The starting design is a 64-residue minibinder whose two helices lie against a pectinesterase inhibitor domain-containing protein from Striga.

Target sequence: MAFSKTMAFLVALACLLSYSEAGRPIISQSGTSLVVQVCSNTTDAKYCKHALFSDSRAASADSVVLAYIANGLAYNKARENLGLIQTRINSWGNDMPNILAGFKACQESYTKAGQAMMEVLGNLDSETYCGFDQLAAMAENEIMACDNGFGQAPSPMAKENGDMLKLVNICSVVATLFSDSN

Starting binder: MKKRKFKSPEERREYYRLAQKLSLEFTAKKKAEYEAENGEDDDDLEEFYEQVSPEFEEFLDELL

Here is the predicted structure of the unmutated complex.
């Protein structure tokens, strides 16, 4: 049984346990003021503004479009980092087995984080506005597991994981714009 | 942005996946053009992004 099937089941169960109806956007605000409000609640407001405004839609986005932007950026970054991880695995050989094992663990972590972000995007597609908070938290935990799994500080992935965690934090804050995101 | 109605979640997926790809590429292109003309000073970034958004909306409306 793949971990991603268990993750999907747990999120689906959470949506069922929360209520019989899917959540809904609770903020009518939109545009630049919504972006500024979201970013002021993140761990790095400057990073957040640069990230969200890299999408031309951000200046006119409502909560739903902003969720698409944030989770899309996080998904894209997870895919980029997964590609880097694969390159590292292919390059290291068996000469440094602890570092190679760390990258293989990160490969699993980034696969699961990417799947969590894709599930948010899928829920947005079906107008099922619940589980976003839990999915972002699951992604955060996977990235932290990757970072901690090397057994050294800074980890070989410290920069990439730091940026990924900032994106996932944006996703967490955006999740609070919906009624089921406690 | 123009409000859209979708026949299915699949149609909505196709639209938003394409829209994000295009909007990221559009901003990157406009930023590169702006920096080639004006240098890499970041002082006016918010104003720049606000100017780009209506241009992108027109582009997207033409594409559907």
């Amino acid at each position: 049984m793949a971990f991603s099937k268990t993750m999907a089941f747990l999120v689906a169960l959470a949506c069922l346990l929360s209520y019989s109806e899917a959540g809904r956007p609770i903020i009518s605000q939109s545009g630049t003021s919504l972006v500024v409000q979201v970013c002021s609640n993140t761990t790095d407001a400057k990073y957040c503004k640069h990230a969200l405004f890299s999408d031309s839609r951000a200046a006119s986005a409502d909560s739903v479009v902003l969720a698409y932007i944030a989770n899309g950026l996080a998904y894209n970054k997870a895919r980029e980092n997964l590609g880097l991880i694969q390159t590292r695995i292919n390059s290291w050989g068996n000469d440094m087995p602890n570092i190679l094992a760390g990258f293989k663990a990160c490969q699993e972590s980034y696969t699961k984080a990417g799947q969590a972000m894709m599930e948010v995007l899928g829920n947005l597609d079906s107008e099922t506005y619940c589980g976003f908070d839990q999915l972002a938290a699951m992604a955060e935990n996977e990235i932290m597991a990757c970072d901690n799994g090397f057994g050294q500080a800074p980890s070989p992935m410290a920069k990439e994981n730091g940026d990924m965690l900032k994106l996932v934090n944006i996703c967490s804050v955006v999740a609070t714009l919906f009624s089921d995101s406690n | 942005m123009k409000k859209r109605k979708f026949k299915s979640p699949e149609e909505r997926r196709e639209y938003y996946r394409l829209a994000q790809k295009l909007s990221l590429e559009f901003t990157a292109k406009k930023k590169a053009e702006y920096e080639a003309e004006n240098g890499e000073d970041d002082d006016d970034l918010e104003e720049f992004y606000e100017q780009v958004s209506p241009e992108f909306e027109e582009f997207l409306d033409e594409l559907l």

The binder's first helix runs from the target's Asp125 region, past Tyr68, to the stretch from Ser54 to Arg57. Its second helix meets the same stretch and reaches target Thr32 and Ser60. All structures and effects here come from a structural model, so they are likely but unverified predictions.

Each mutant is built on, and compared with, the best design so far, called the reference. Every replacement is in the binder.

## Mutant 1

Q: What happens when Thr27 is changed to Tyr?

A: Predicted binding is sharply reduced. Thr27 rests against target Ser54 and hydrogen-bonds to the backbone there and to Ser56. With Tyr, the model cannot place the binder reliably, probably because the ring is too large for such a close polar fit.

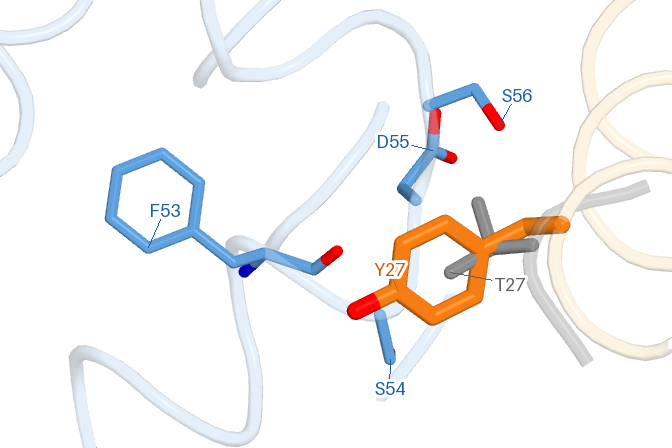
Thr27 to Tyr near target Ser54 and Ser56, with the old side chain gray, the new one orange and target residues blue. Each close-up shows one of several predicted models, with close polar atoms joined by dashes; the description keeps to bonds found in a majority of the models.

## Mutant 2

Q: How do Arg17 to Tyr, Leu24 to Val and Val52 to Phe fare together?

A: Predicted affinity decreases greatly, and the binding arrangement becomes uncertain. Leu24 lay against target Ser54, Asp55 and Leu73, while Arg17 only grazed target Met118 and Val52 target Ser56. Shortening Leu24 may cost packing, but any of the three could be responsible.

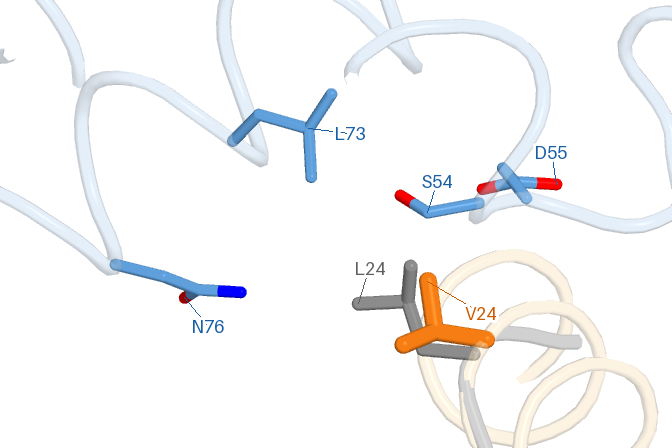
Leu24 to Val, with target Ser54, Asp55 and Leu73.

## Mutant 3

Q: What does Glu14 to Ile do?

A: The modelled interaction gets stronger, and this mutant becomes the reference. Neither side chain touches the target consistently, and binder Ala19 loses its contact with target Arg57, so the contacts do not explain the gain.

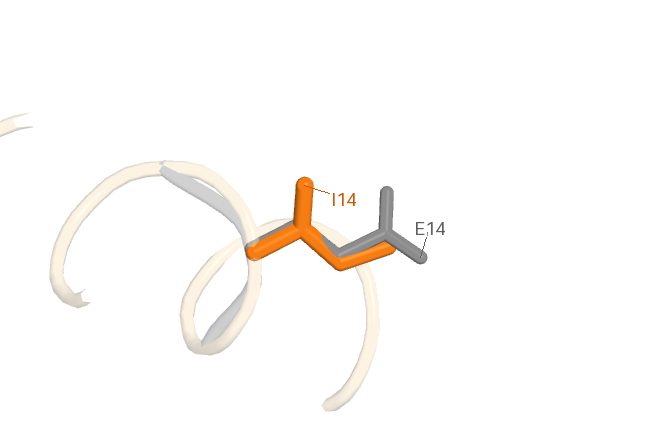
Glu14 to Ile, with no target residue close enough to draw.

## Mutant 4

Q: What is the effect of Ser23 to Gly?

A: Predicted binding is improved, and Gly23 joins Ile14 in the reference. Ser23 hydrogen-bonded to target Asp55 and Arg57. Gly gives up those bonds but binds target Ser56 backbone to backbone, and binder Ala19 again rests on target Arg57. Removing the side chain probably lets the helix sit closer, outweighing the lost bonds.

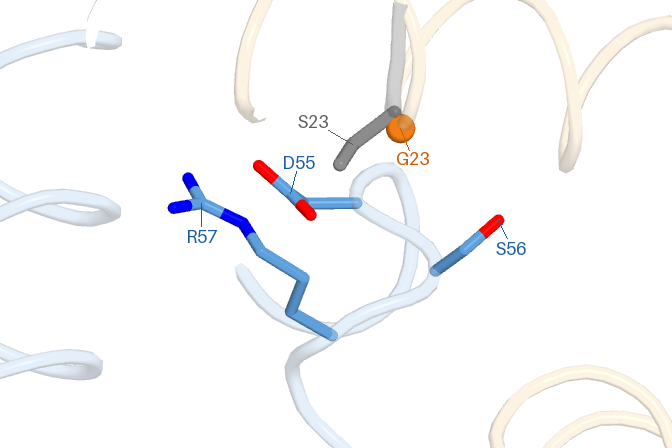
Ser23 to Gly, with target Asp55, Ser56 and Arg57.

## Mutant 5

Q: How does the design respond to Glu57 to His?

A: The replacement is predicted to diminish binding. His hydrogen-bonds to target Ser60, which Glu only brushed, but binder Met1 loses contact with target Arg57. Removing a negative charge near that arginine may also matter. An extra hydrogen bond does not guarantee a gain.

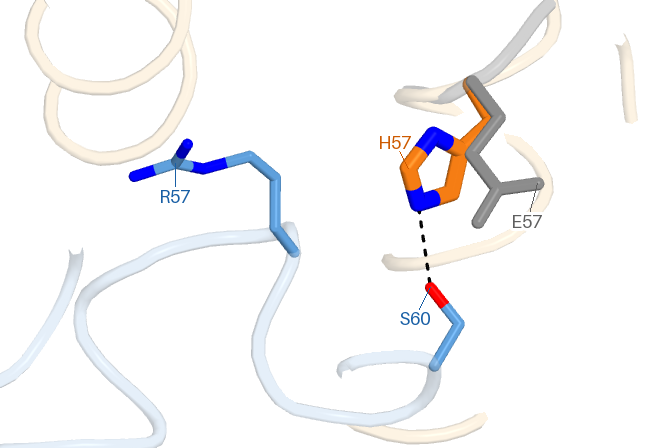
Binder Glu57 to His, with target Arg57 and Ser60.

## Mutant 6

Q: What follows from Arg13 to Val?

A: The modelled interaction gets much weaker. Val still touches target Asp125, and binder Arg12 gains a bond to that residue's backbone. However, Arg12 loses its hydrogen bond to target Tyr68, while binder Pro9 and Met1 lose contact with target Ser126 and Arg57, respectively. A long, positive side chain probably suits this acidic patch better than a short, branched one.

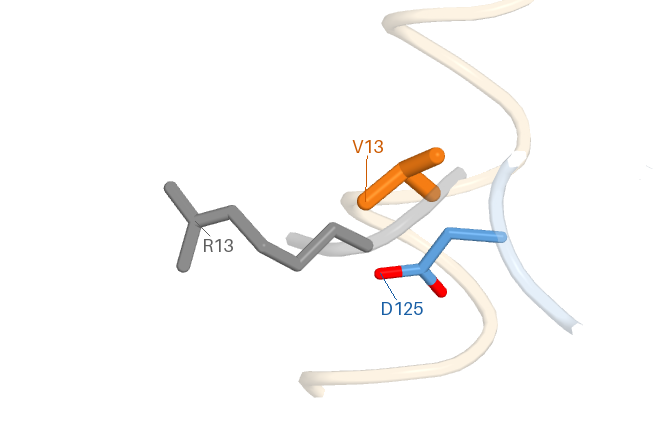
Arg13 to Val, with target Asp125.

## Mutant 7

Q: What comes of Met1 to His?

A: Predicted binding is essentially unchanged, and the reference keeps Met. Met1 lies against target Arg57 and Ser60 and shares a backbone hydrogen bond with the latter, whereas His only grazes Ser60. These terminal contacts seem to contribute little.

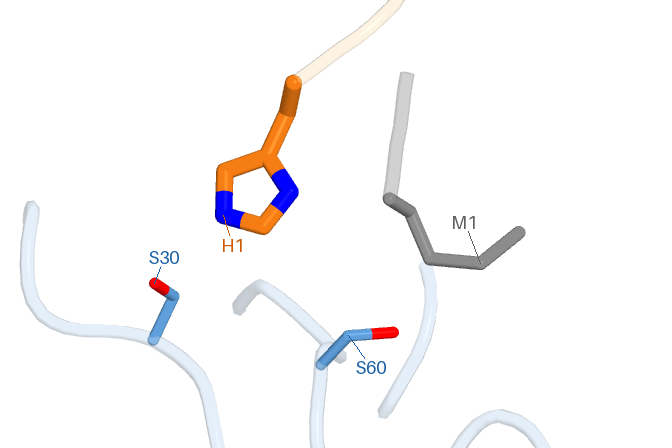
Met1 to His, with target Ser30 and Ser60.

## Mutant 8

Q: What is the combined effect of Tyr15 to Phe, Glu35 to Asp and Pro54 to Glu?

A: The set is predicted to boost binding, and all three are carried forward. None of these positions holds a lasting target contact before or after, though binder Met1 gains a backbone hydrogen bond to target Ser60. Removing a proline might steady the second helix, but no single replacement can be credited.

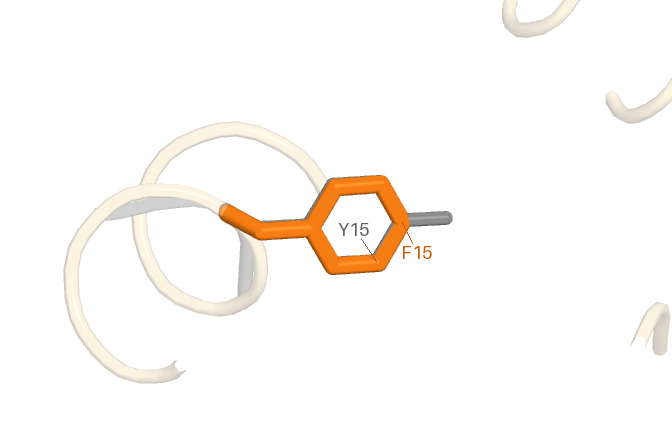
Tyr15 to Phe, with no target residue close enough to draw.

## Mutant 9

Q: What happens with Met1 to Leu, Ala19 to Glu and Ser53 to Tyr?

A: Predicted affinity decreases steeply, with no dependable placement of the binder. Met1 touched target Arg57, Ser60 and Val65, and Ala19 touched Arg57. Binder Ser53 hydrogen-bonded to target Ser60 and the Ser56 backbone. Larger side chains at 19 and 53 may crowd this loop, though the effects cannot be separated.

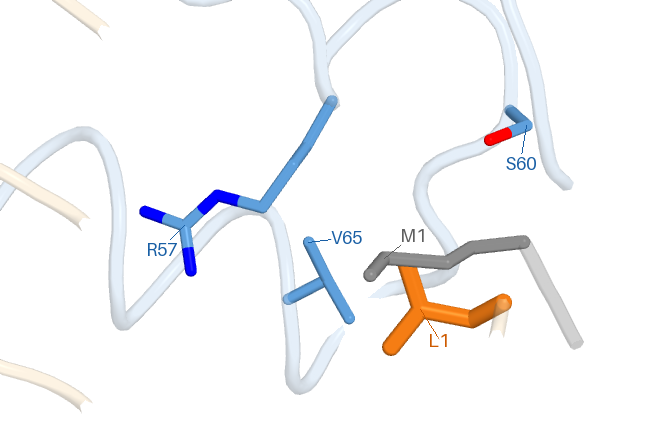
Met1 to Leu, with target Arg57, Ser60 and Val65.

## Mutant 10

Q: How does Arg12 to Tyr fare?

A: Predicted binding is greatly reduced, and the model settles on no clear complex. Arg12 hydrogen-bonds to target Tyr68, Tyr129 and the Leu124 backbone while lying against Asp125 and Glu127. Tyr presumably cannot replace either its multiple hydrogen-bond donors or its positive charge.

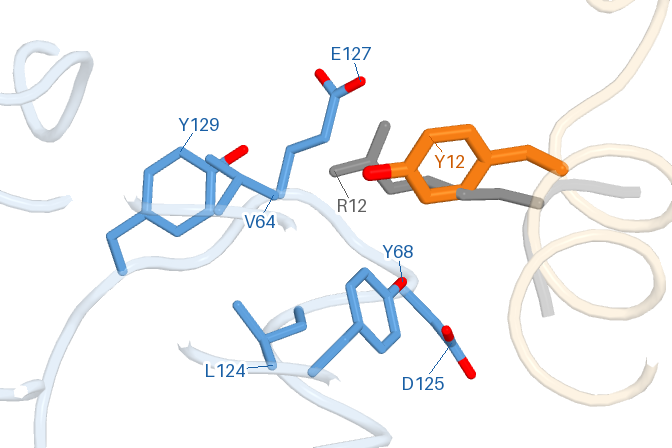
Arg12 to Tyr, with target Tyr68, Leu124, Asp125, Glu127 and Tyr129.

## Mutant 11

Q: What does Gln20 to Glu change?

A: The modelled interaction gets far weaker. Gln20 hydrogen-bonds to the backbone of target Ile69 and sits against Gly72, whereas Glu bonds to target Asn76. Despite its similar shape, Glu lacks the amide NH2 that can donate to a backbone carbonyl, which likely explains the loss.

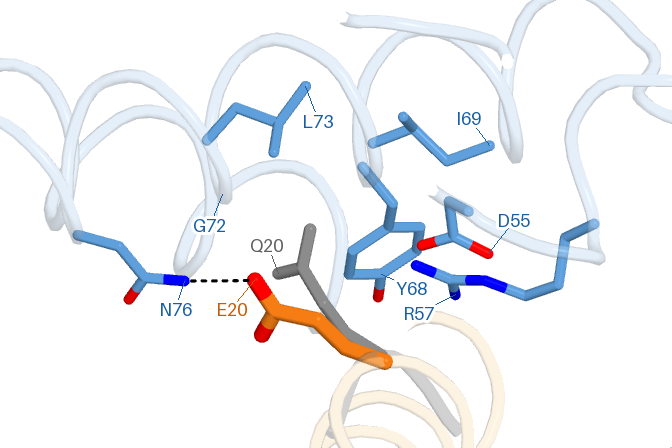
Gln20 to Glu, with target Ile69, Gly72 and Asn76.

## Mutant 12

Q: What is the result of Ser53 to Asp?

A: This is predicted to diminish binding severely, leaving the binder's position in doubt. Ser53 fits against target Ala59 and bonds to Ser60 and the Ser56 backbone. Asp is larger, charged and unable to donate a side-chain hydrogen bond. Together with the earlier Tyr-containing mutant, this suggests a site for a small hydroxyl.

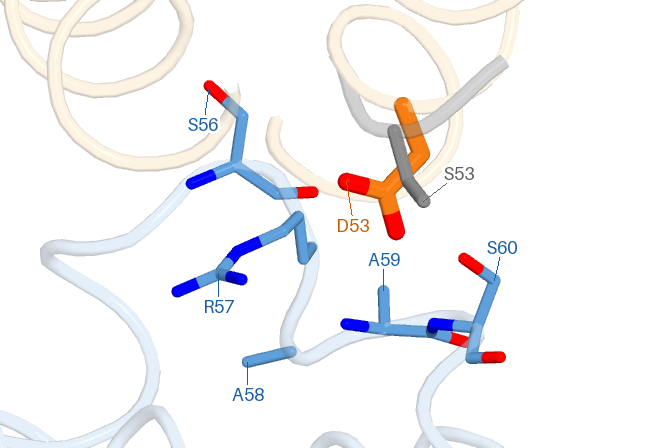
Binder Ser53 to Asp, with target Ser56, Ala59 and Ser60.

## Mutant 13

Q: What about Gln20 to Leu?

A: Predicted affinity decreases markedly, and no reliable complex emerges. Leu has no polar group to maintain the bond to the target Ile69 backbone. Charged Glu and nonpolar Leu both lack a side-chain donor, which appears to be what this position needs.

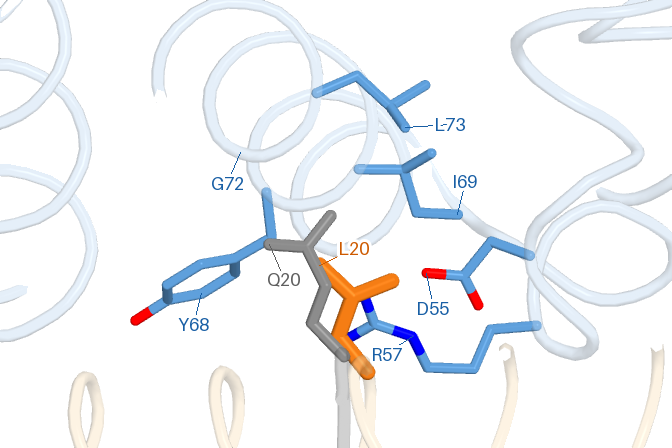
Gln20 to Leu, with target Tyr68, Ile69 and Gly72.

## Mutant 14

Q: How does Arg12 to Glu affect the design?

A: Predicted binding is drastically reduced, and the model is unsure where the binder sits. Glu cannot donate the hydrogen bonds Arg made, and it would bring negative charge toward target Asp125 and Glu127. Since neutral Tyr also fared badly, repulsion is probably only part of the cause.

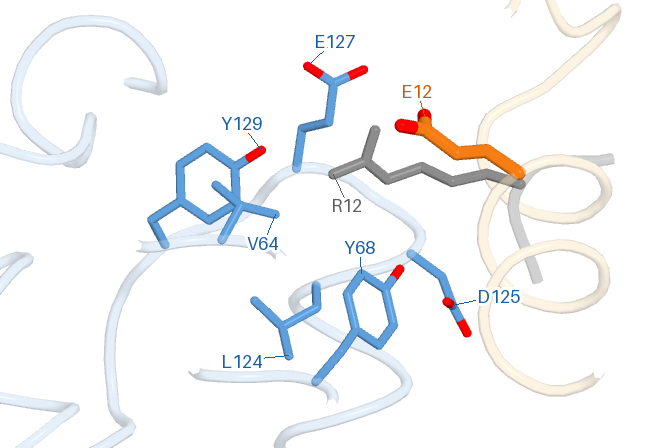
Arg12 to Glu, with target Tyr68, Asp125, Glu127 and Tyr129.

## Mutant 15

Q: What does Leu24 to Ile do?

A: Predicted affinity stays about level, and Leu remains in the reference. Leu touches target Ser54 and Asp55, while Ile keeps only the Asp55 contact. The site seems to tolerate a different shape in a nonpolar side chain of equal size.

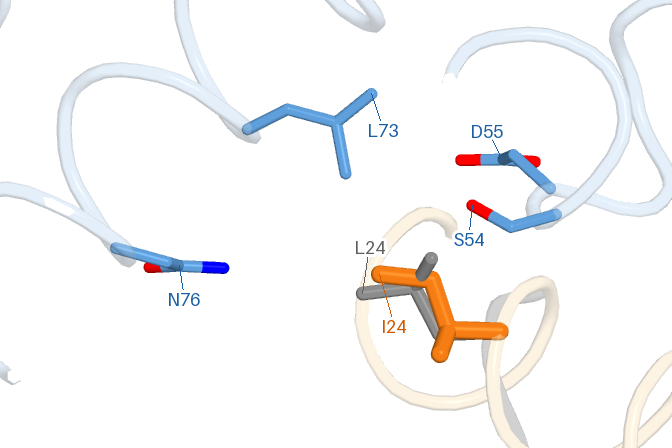
Leu24 to Ile, with target Ser54 and Asp55.

## Mutant 16

Q: What follows from Glu50 to Asp?

A: The modelled interaction gets considerably weaker. Glu50 hydrogen-bonds to target Thr32, whereas Asp forms a salt bridge with target Lys49 and the binder shifts. Binder Met1 loses contact with target Val65, and binder Lys3 loses its salt bridge to target Asp62. With charge conserved, shorter reach is the likely cause.

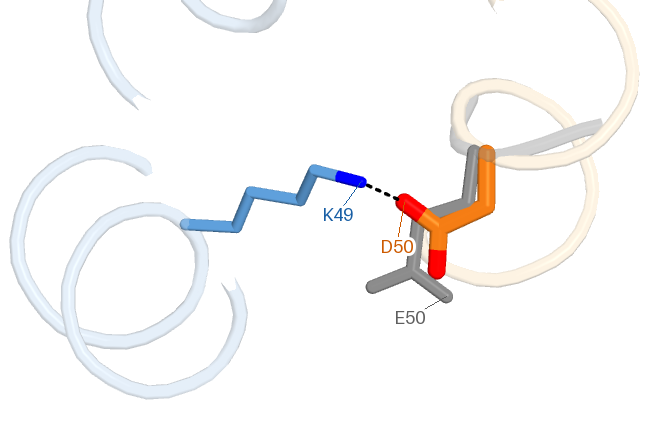
Glu50 to Asp, with target Lys49.

## Mutant 17

Q: How do Lys3 to Ala, Gly23 to Tyr and Leu24 to Phe act together?

A: Predicted binding is strongly reduced, with no trustworthy fit to the target. Ala cannot keep the salt bridge to target Asp62, and two rings now occupy the place where Gly23 and Leu24 met target Ser54 to Ser56. Crowding at 23 would agree with the earlier gain from Gly, but this mutant does not isolate it.

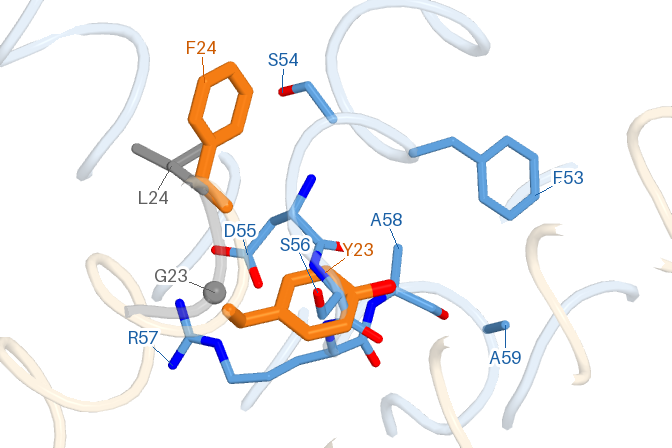
Gly23 to Tyr and Leu24 to Phe, with target Ser54, Asp55, Ser56 and Arg57.

## What the predictions favor

The best design is mutant 8, carrying Glu14 to Ile, Tyr15 to Phe, Ser23 to Gly, Glu35 to Asp and Pro54 to Glu. Its interface is modelled with confidence, and its predicted binding is greatly improved over the start.

Final binder: MKKRKFKSPEERRIFYRLAQKLGLEFTAKKKAEYDAENGEDDDDLEEFYEQVSEEFEEFLDELL

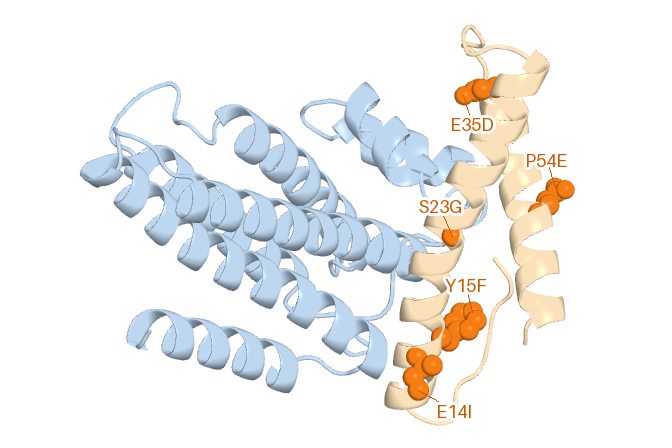
The final complex, with the target pale blue, the binder pale orange and side chains that differ from the start as orange spheres.

At the target's acidic patch around Asp125 and Glu127, the predictions favor long, positive side chains at binder positions 12 and 13, with Arg12 supplying several hydrogen bonds. Position 20 calls for a neutral donor, Gln, facing the target Ile69 backbone. Position 50 appears to need the full length of Glu to reach target Thr32.

Along target Ser54 to Ser60, the model prefers a close fit: Gly at binder position 23, small hydroxyl side chains at 27 and 53, and Leu or Ile at 24. Glu is preferred to His at binder position 57, while position 1 is more forgiving.

The predictions argue against bulky rings along this stretch, acidic replacements at 12, 20 or 53, and shorter side chains at 13 or 50.